# Editing a nanobody against a Triticinae knottin domain

A leucine on one strand of the target is the meeting point for all three binding loops of the starting nanobody. The target is a knottin scorpion toxin-like domain-containing protein from Triticinae. All structures and outcomes here are computational predictions, and none is measured in an assay.

Target sequence: MESKAILLCLMLILQLGNSIHVEQCRQEASFTSPNCTKATCQSACQKSWGDDVLHVVCRITGITLETCYCIVCA

Starting nanobody: EVQLQASGGGLVQAGGSLRLSCAASGSTSSIISYAWYRQSPGKERELVAKSKLDGLVYADSVKGRFTISNDAAKNTVDLQMNSLKPEDTAVYYCNAITMTWRGDPAVFGWVWGQGTQVTVSS

Backbone model:
Amino acid sequence: MESKAILLCLMLILQLGNSIHVEQCRQEASFTSPNCTKATCQSACQKSWGDDVLHVVCRITGITLETCYCIVCA
Amino acid sequence: EVQLQASGGGLVQAGGSLRLSCAASGSTSSIISYAWYRQSPGKERELVAKSKLDGLVYADSVKGRFTISNDAAKNTVDLQMNSLKPEDTAVYYCNAITMTWRGDPAVFGWVWGQGTQVTVSS
């Protein structure tokens, strides 16, 4: 194991460790219904996740079905 | 791909105002959030202002003085900075969170612009 390579890796890791903490985002399914609107999706997501909700999206996920997704970032 | 370009920094006296602007280009329809961060020498980069689902979030140190605004038609996000203090001296960075559906689940990204220097003299 080369000590110079280990030192270079540690220096690179320290440089990366000086960056801002990056929020991690994930999607969470909230409900599926024939009618998903921004308003109903937003209300459901805020009820489940509160202030952690960054964004909401209604997607077509079946022939006549739409799914509300909560984009949660913390 | 999304690219961000921040502008509007400069030197201003305490009590003055500046307006920063961040222009987005590329796959801008993938952007779901804009934010402004700042970094003073020897300190960690900190959140200044962020757009969220239920409104806007501001750092306590800038509440009432700074306003973030977004123009989706122009793909810009601005930071209006009023009543500037020497403590606001920093490099200011705009940031975007992106989301793409390549399948299920979605893929998220973080994009940073180049910084713009704001210097507030006493």
């Amino acid at each position: 194991m080369e000590s110079k390579a280990i030192l270079l890796c540690l220096m690179l890791i320290l440089q990366l460790g000086n960056s801002i903490h990056v929020e991690q985002c994930r999607q969470e399914a909230s409900f599926t219904s024939p009618n998903c609107t921004k308003a109903t999706c937003q209300s459901a997501c805020q009820k489940s996740w509160g202030d952690d909700v960054l964004h909401v999206v209604c997607r077509i996920t079946g022939i006549t079905l739409e799914t509300c997704y909560c984009i949660v970032c913390a | 791909e999304v690219q961000l370009q921040a502008s509007g920094g400069g030197l201003v006296q305490a009590g003055g105002s500046l307006r920063l602007s961040c222009a987005a280009s590329g796959s801008t329809s993938s952007i779901i959030s804009y934010a402004w961060y700042r970094q003073s020498p020897g300190k960690e980069r900190e959140l200044v202002a962020k757009s969220k689902l239920d409104g806007l979030v501001y750092a306590d140190s800038v509440k009432g003085r700074f306003t973030i605004s977004n123009d989706a038609a122009k793909n810009t996000v601005d930071l209006q900075m009023n009543s500037l203090k020497p403590e606001d001296t920093a490099v200011y960075y705009c940031n975007a969170i992106t989301m793409t559906w390549r399948g299920d689940p979605a893929v998220f990204g973080w994009v940073w612009g180049q910084g713009t220097q704001v210097t507030v003299s006493s």

Numbering is sequential along each chain and follows no antibody scheme. The central leucine is target Leu54, contacted by binder Ile32 and Ser33 (CDR1), Leu53 (CDR2) and Ile97 (CDR3). Each candidate is made from the running best, initially the starting nanobody, and compared with it.

## p.Pro105Thr

The CDR3 edit p.Pro105Thr ranks worse. Binder Pro105 rests against target Gln27, whereas the threonine variant cannot be placed reliably. Proline restricts the backbone and may steady the loop in this sequence context.

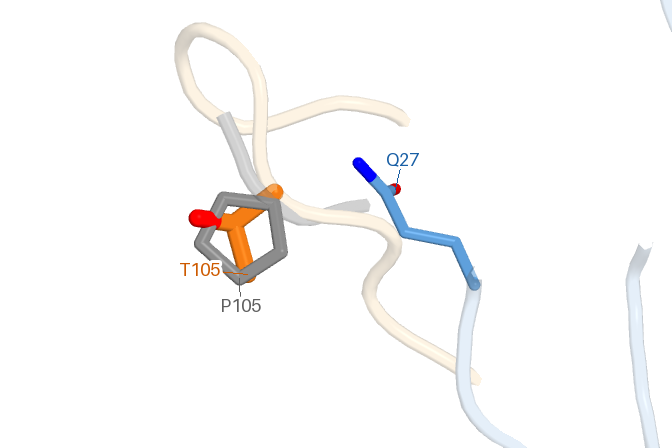
p.Pro105Thr overlaid on the earlier pose beside target Gln27, with the old side chain gray, the new one orange and target residues blue. The close-ups each come from a single predicted structure, whose polar contacts are dashed; the text follows the consensus of the predictions, so the two can differ.

## p.Ile32Tyr/p.Leu53Gly

The predicted effect of p.Ile32Tyr/p.Leu53Gly is negative, and the pose becomes uncertain. Binder Ile32 lies against target Leu54 and His55, while binder Leu53 covers target Gln42, Val53 and Val56. Either added bulk in CDR1 or the missing side chain in CDR2 could spoil this fit.

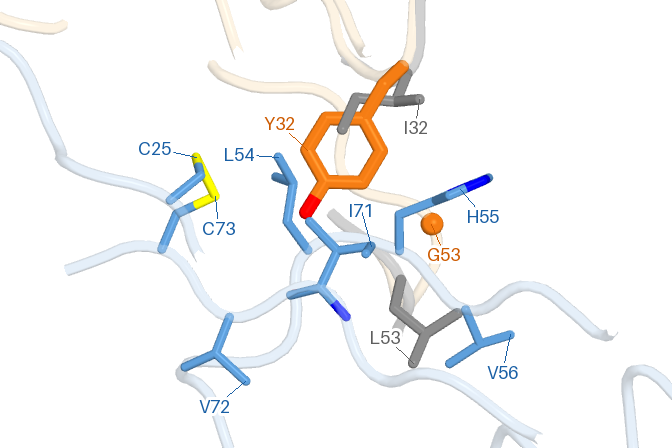
p.Ile32Tyr/p.Leu53Gly overlaid on the earlier pose near target Leu54, His55, Val56 and Ile71.

## p.Trp101Leu/p.Asp104Gly/p.Ala106Asn

In CDR3, p.Trp101Leu/p.Asp104Gly/p.Ala106Asn is computed to be unfavorable. Binder Trp101 spans target Gln27, Arg59 and Tyr69, and binder Asp104 and the Ala106 backbone hydrogen-bond to that glutamine. No dependable pose emerges. Losing the broad indole ring is a plausible cause, though the edits are not separated.

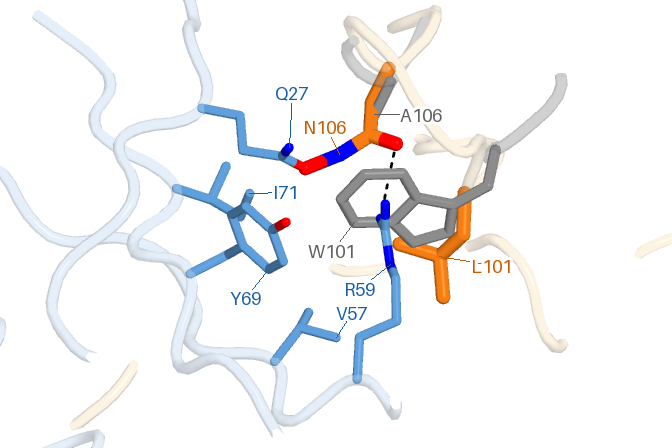
p.Trp101Leu and p.Ala106Asn near target Gln27, Arg59 and Tyr69.

## p.Trp101Glu/p.Phe108Val

With p.Trp101Glu/p.Phe108Val, binding is predicted to be weaker, and the placement is unresolved. Besides removing the indole, this candidate shortens the CDR3 side chain that touches target Cys25, Arg26 and Ile71. Glutamate could in principle pair with target Arg59, but both edits give up nonpolar surface.

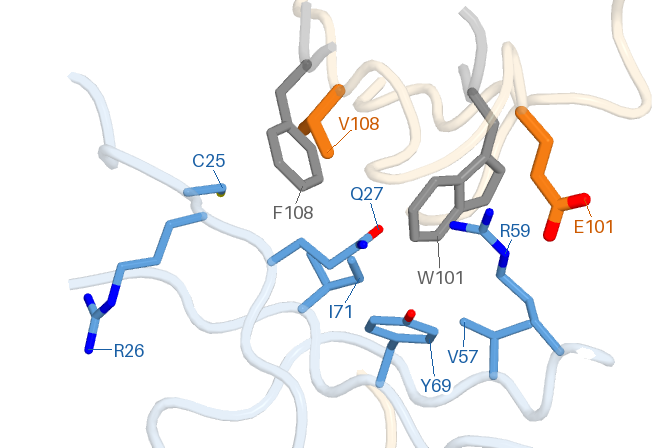
p.Trp101Glu/p.Phe108Val near target Cys25, Arg26, Arg59, Tyr69 and Ile71.

## p.Phe108Leu

The candidate p.Phe108Leu ranks far better and becomes the running best. Leucine keeps the contacts with target Cys25, Arg26 and Ile71. Binder Ile32 now also reaches target Ile71, and binder Met99 reaches target His55 and Val57. Binder Asp54 is no longer close to the like-charged target Asp51, although binder Arg45 loses target Ile20 and binder Ile97 loses target Cys25. The smaller, more flexible side chain may let the surrounding loops seat better.

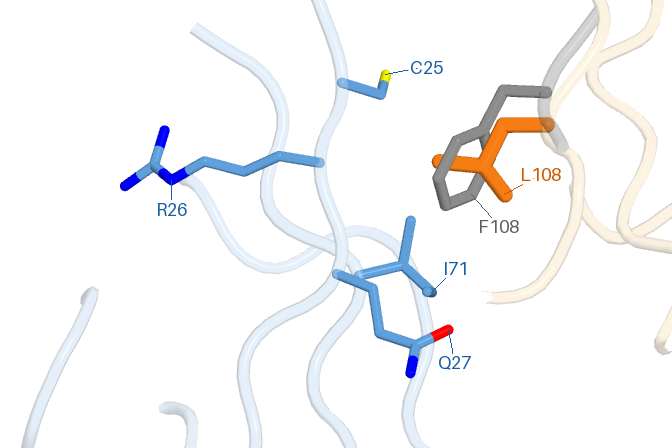
p.Phe108Leu beside target Cys25, Arg26, Gln27 and Ile71.

## p.Ile97Met/p.Leu108Phe

For p.Ile97Met/p.Leu108Phe, a large negative effect is predicted, with no trustworthy pose. Binder Ile97, which contacts target Leu54, becomes longer and unbranched, and the ring returns at position 108. The reversion may be enough to explain the decline, so the methionine's contribution is unknown.

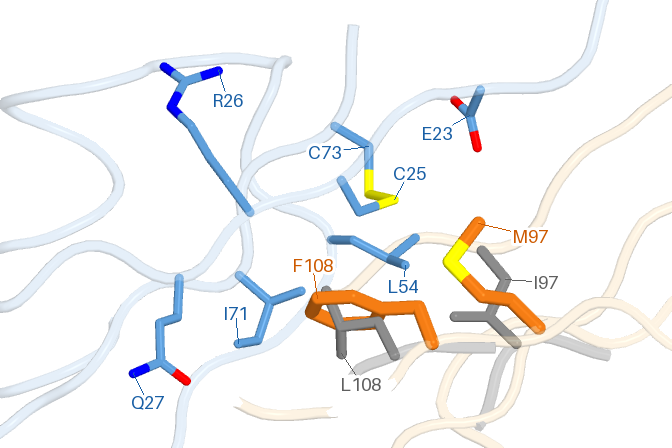
p.Ile97Met/p.Leu108Phe near target Cys25, Arg26, Leu54 and Ile71.

## p.Ser33Gln/p.Ser51Tyr/p.Leu53Trp

The combination p.Ser33Gln/p.Ser51Tyr/p.Leu53Trp ranks far worse. Binder Ser33 touches target Leu54, Ser51 in CDR2 only grazes it, and binder Leu53 forms a backbone hydrogen bond with it. All three side chains grow, and crowding around this target strand may be why the model cannot settle on a pose.

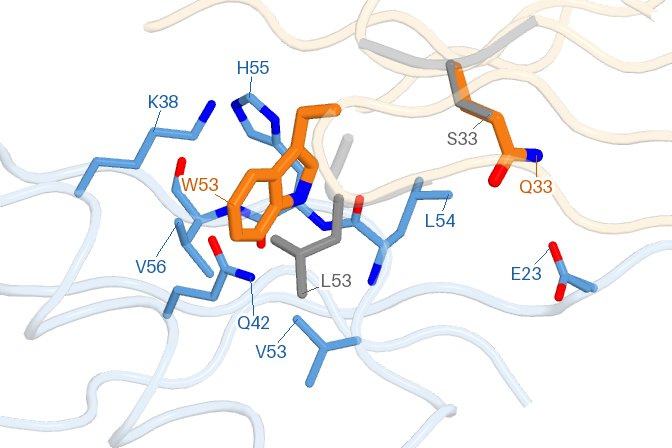
p.Ser33Gln and p.Leu53Trp overlaid on the earlier pose near target Gln42, Leu54, His55 and Val56.

## p.Ile32Val

The conservative edit p.Ile32Val is computed to be strongly unfavorable. Binder Ile32 bridges target Leu54, His55 and Ile71, and with valine the placement becomes unreliable. The extra carbon of isoleucine may be needed to fill the space between these strands.

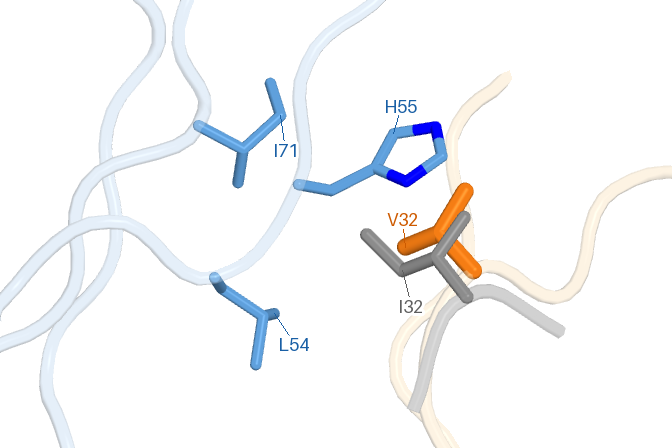
p.Ile32Val beside target Leu54, His55 and Ile71.

## p.Gly103Gln

With p.Gly103Gln, the nanobody is predicted to bind much more weakly. Binder Gly103 only brushes target Arg59, so the contacts do not explain why the pose becomes doubtful. CDR3 may need a backbone geometry here that glycine adopts most easily.

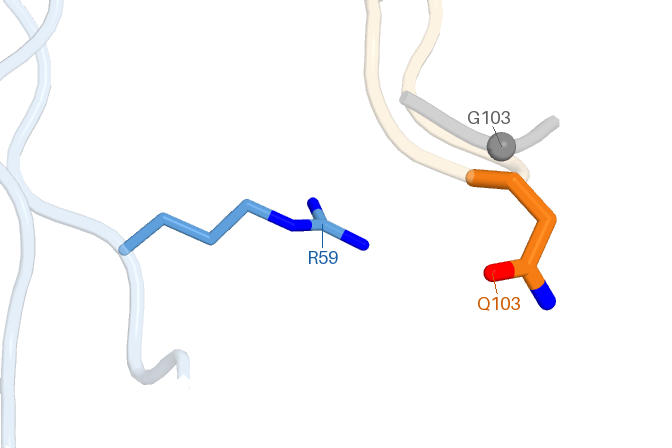
p.Gly103Gln beside target Arg59.

## p.Ser29Asp/p.Asp104Gly

The pair p.Ser29Asp/p.Asp104Gly ranks far worse and yields no convincing complex. Binder Ser29, in CDR1, has no persistent target contact, while binder Asp104 hydrogen-bonds to target Gln27 and Tyr69. The added charge or the loss of those bonds could matter in this background.

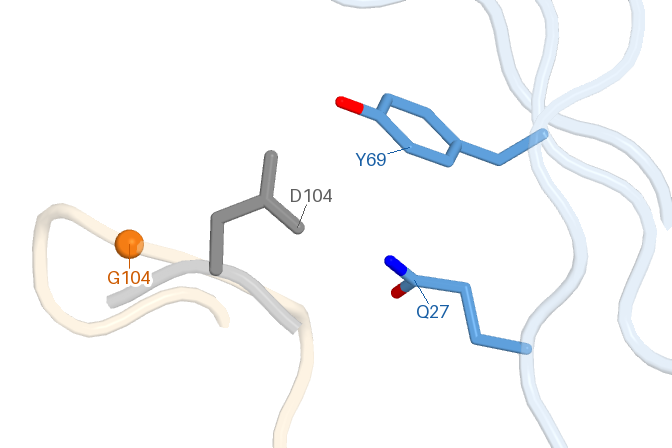
p.Asp104Gly beside target Gln27 and Tyr69.

## p.Asp54Asn/p.Pro105Thr

The predicted effect of p.Asp54Asn/p.Pro105Thr is positive, and both edits enter the running best. In CDR2, binder position 54 trades a salt bridge with target Lys38 for packing and a hydrogen bond with target Gln46 on the helix. A neutral amide may sit more easily near target Asp51.

Binder Thr105 has less contact with target Gln27 than proline had, and CDR3 rearranges its contacts. Binder Trp101 leaves target Gln27 and gains Val57, binder Gly103 bonds through its backbone to target Arg59, and binder Asp104 now uses its backbone to bond to target Gln27. Threonine alone ranked worse in the starting nanobody, so either the asparagine compensates or the background matters.

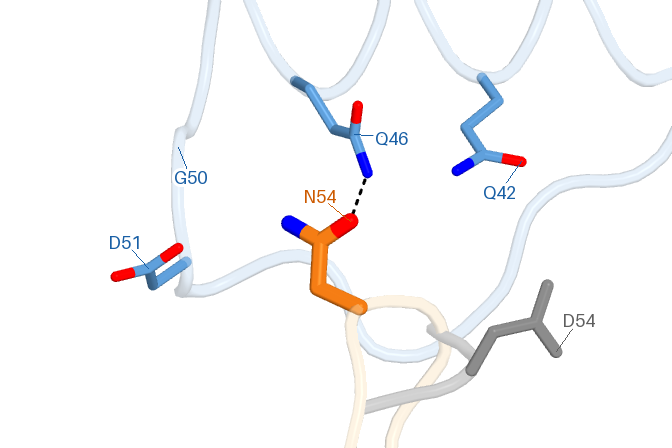
p.Asp54Asn near target Gln42, Gln46 and Asp51, with the old binder overlaid on the new pose.

## p.Ser33Asp/p.Lys50Asp/p.Leu108Met

The candidate p.Ser33Asp/p.Lys50Asp/p.Leu108Met is computed to be highly unfavorable, and its orientation is uncertain. It places a charge next to target Leu54, reverses the CDR2 charge that forms a salt bridge with target Glu23, and alters the side chain lying on target Cys25 and Ile71. Repulsion and the cost of burying a carboxylate are plausible causes, but neither is isolated.

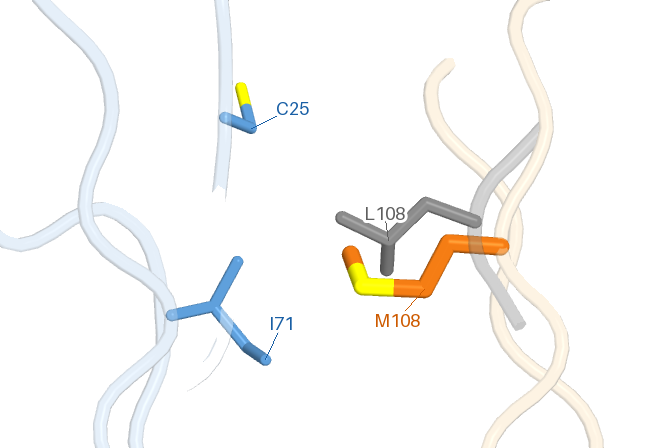
p.Leu108Met overlaid on the earlier pose beside target Cys25 and Ile71.

## p.Ser33Ala/p.Ala106Trp

The edits p.Ser33Ala/p.Ala106Trp give much weaker predicted binding. Binder Ala33 still touches target Leu54. Binder Trp106 keeps the backbone bond to target Gln27 and spreads over target Val57, Arg59 and Tyr69. However, binder Trp101 loses target Val57, and the backbone bonds from binder Gly103 and Asp104 disappear. The new ring appears to compete for surface that CDR3 already uses, though the lost serine hydroxyl may also contribute.

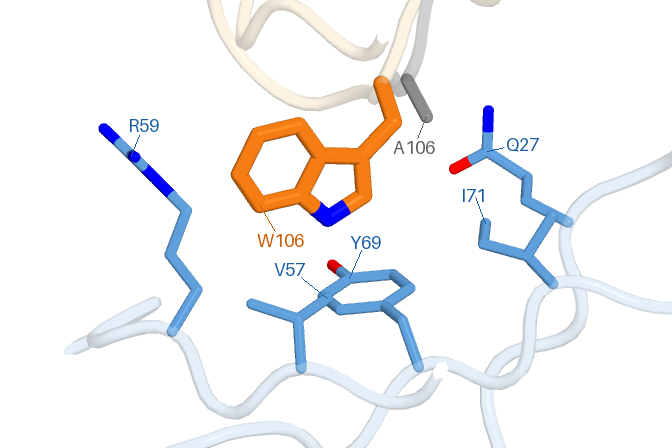
p.Ala106Trp beside target Gln27, Val57, Arg59 and Tyr69.

## p.Trp101Arg/p.Asp104Gly/p.Thr105Pro

The CDR3 edits p.Trp101Arg/p.Asp104Gly/p.Thr105Pro together rank far worse, leaving the pose undefined. Arginine replaces the ring lying on target Val57, Arg59 and Tyr69, glycine removes a salt bridge to target Arg59, and proline returns near target Gln27. A positive charge facing the target's arginine may be the main liability.

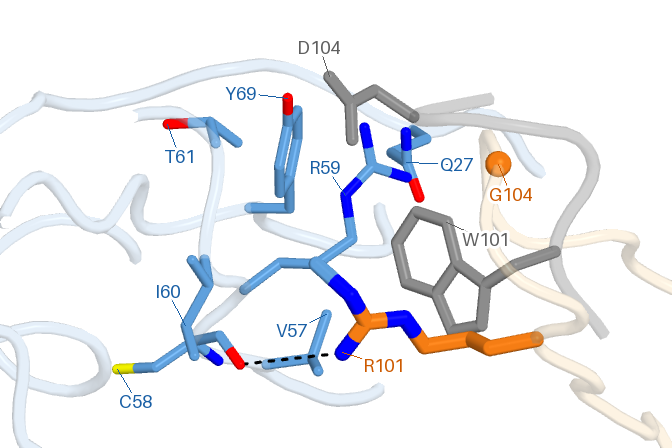
p.Trp101Arg and p.Asp104Gly near target Gln27, Val57, Arg59 and Tyr69.

## p.Thr105Glu

The predicted effect of p.Thr105Glu is neutral, and threonine stays. Both side chains make only glancing contact with target Gln27, which suggests that this position contributes little directly in the running best.

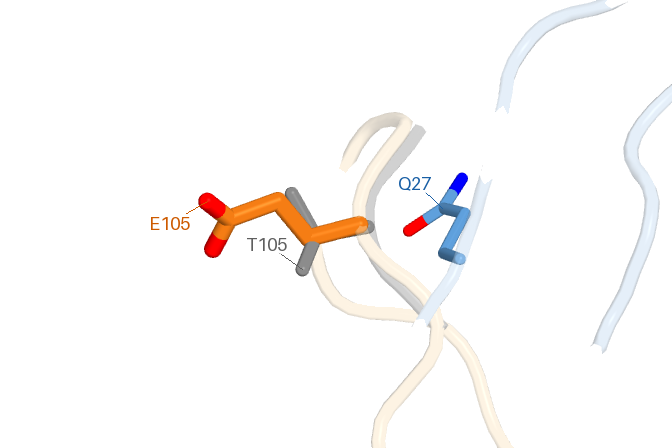
p.Thr105Glu beside target Gln27.

## p.Leu53Val/p.Trp101Tyr

The pair p.Leu53Val/p.Trp101Tyr ranks about level with the running best and is not kept. Binder Val53 retains the leucine's contacts and adds packing on target Leu54 and His55. Binder Tyr101 keeps target Val57 and Arg59, loses Tyr69 and hydrogen-bonds to Gln27. Elsewhere, binder Asn54 and Ala106 lose their hydrogen bonds and binder Asp104 its salt bridge. Gains and losses may cancel, and another aromatic ring seems acceptable at position 101.

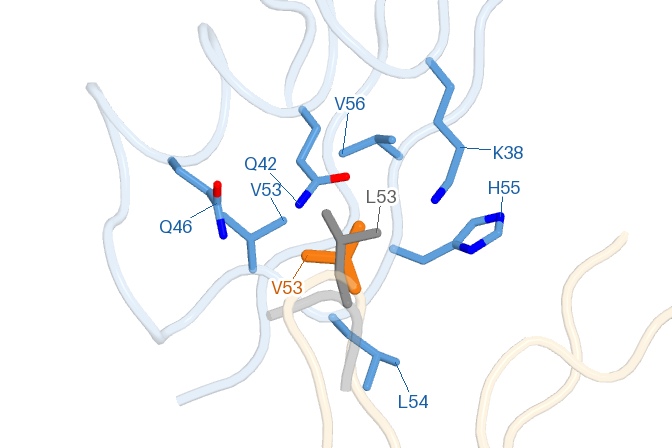
p.Leu53Val near target Gln42, Val53, Leu54, His55 and Val56.

## p.Leu53Val/p.Asp104Gly/p.Trp110Ser

Carrying p.Leu53Val/p.Asp104Gly/p.Trp110Ser, the nanobody is predicted to bind more tightly and becomes the running best. Binder Val53 keeps its backbone bond to target Leu54, adds one to target Gln42, and extends its packing to target Gln46, Leu54 and His55. The shorter side chain may let CDR2 sit closer between helix and strand, although binder Asn54 loses its bond to target Gln46.

Binder Gly104 gives up the salt bridge with target Arg59 but keeps the backbone bond to target Gln27, which binder Trp101 again touches. In CDR3, Ser110 lacks steady contact where tryptophan only skimmed target Glu23 and Cys25. No single edit can be credited, but glycine at 104 is evidently tolerated here, so it need not have caused the earlier declines.

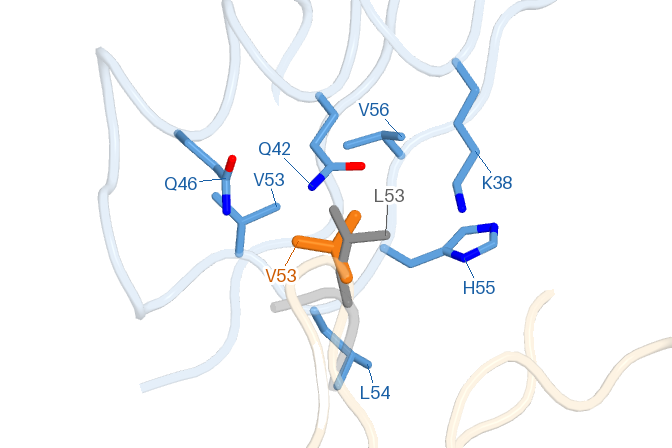
p.Leu53Val near target Gln42, Gln46, Leu54, His55 and Val56.

## p.Leu108Gly

The edit p.Leu108Gly is computed to be very unfavorable. Binder Leu108 covers target Cys25, Arg26 and Ile71, and glycine keeps no lasting contact. Together with the phenylalanine result, this suggests a patch that must be filled but is better suited to leucine than to a ring.

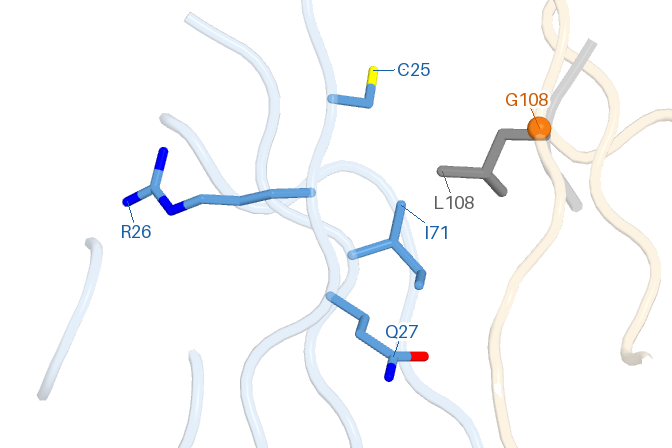
p.Leu108Gly beside target Cys25, Arg26 and Ile71.

## p.Val53Ile/p.Gly104Val

The candidate p.Val53Ile/p.Gly104Val leaves the ranking essentially unchanged and is not carried forward. Binder Ile53 keeps most of the valine's contacts, including the backbone bond to target Leu54, but loses the packing on that residue and the bond to target Gln42. Binder Val104 still bonds to target Gln27, consistent with an interaction that needs only the backbone.

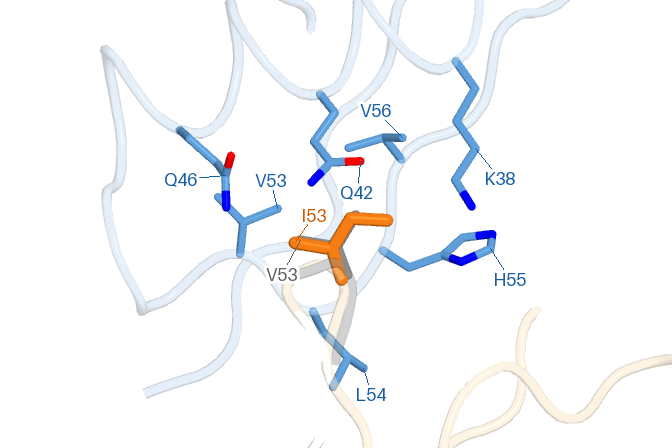
p.Val53Ile near target Gln42, Gln46, Leu54, His55 and Val56.

## The resulting design

The best design overall carries p.Leu53Val/p.Asp54Asn/p.Asp104Gly/p.Pro105Thr/p.Phe108Leu/p.Trp110Ser. It ranks far better than the starting nanobody, and its interface is modelled with confidence.

Final nanobody: EVQLQASGGGLVQAGGSLRLSCAASGSTSSIISYAWYRQSPGKERELVAKSKVNGLVYADSVKGRFTISNDAAKNTVDLQMNSLKPEDTAVYYCNAITMTWRGGTAVLGSVWGQGTQVTVSS

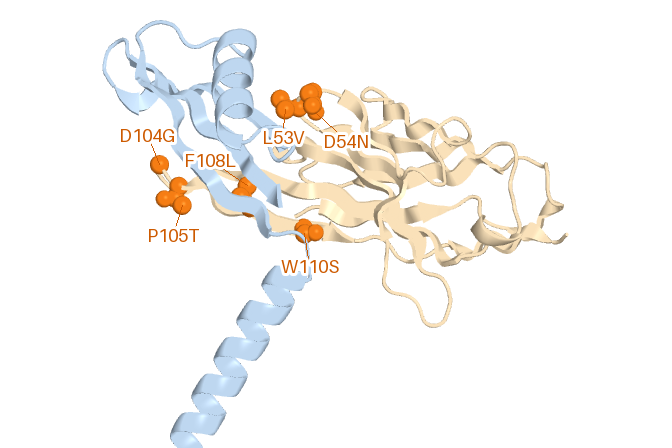
The final complex, with the target pale blue, the binder pale orange and the side chains that differ from the start as orange spheres.

## What the predictions favor

The predictions favor closely fitted aliphatic side chains on the target's strands. The clearest preferences are leucine at binder position 108, against target Cys25, Arg26 and Ile71, and isoleucine at 32, across target Leu54, His55 and Ile71. Binder Ile97 and Met99 complete this patch. Binder position 53 suits valine, isoleucine or leucine, with its backbone bonded to target Leu54.

Along CDR3, the favored designs keep an aromatic ring at 101 over target Val57 and Arg59, glycine at 103, and a small residue at 106. The backbone at 103, 104 and 106 bonds to target Arg59 and Gln27, while the side chains at 104, 105 and 110 appear more forgiving in the later designs. In CDR2, binder Lys50 pairs with target Glu23, and binder Lys52 bonds to the backbone of target Asp51.

Single edits argue against phenylalanine or glycine at 108, valine at 32 and glutamine at 103. Combined edits argue, less certainly, against bulk or charge around target Leu54, an acid facing target Glu23, a nonaromatic residue at 101 and a competing ring at 106.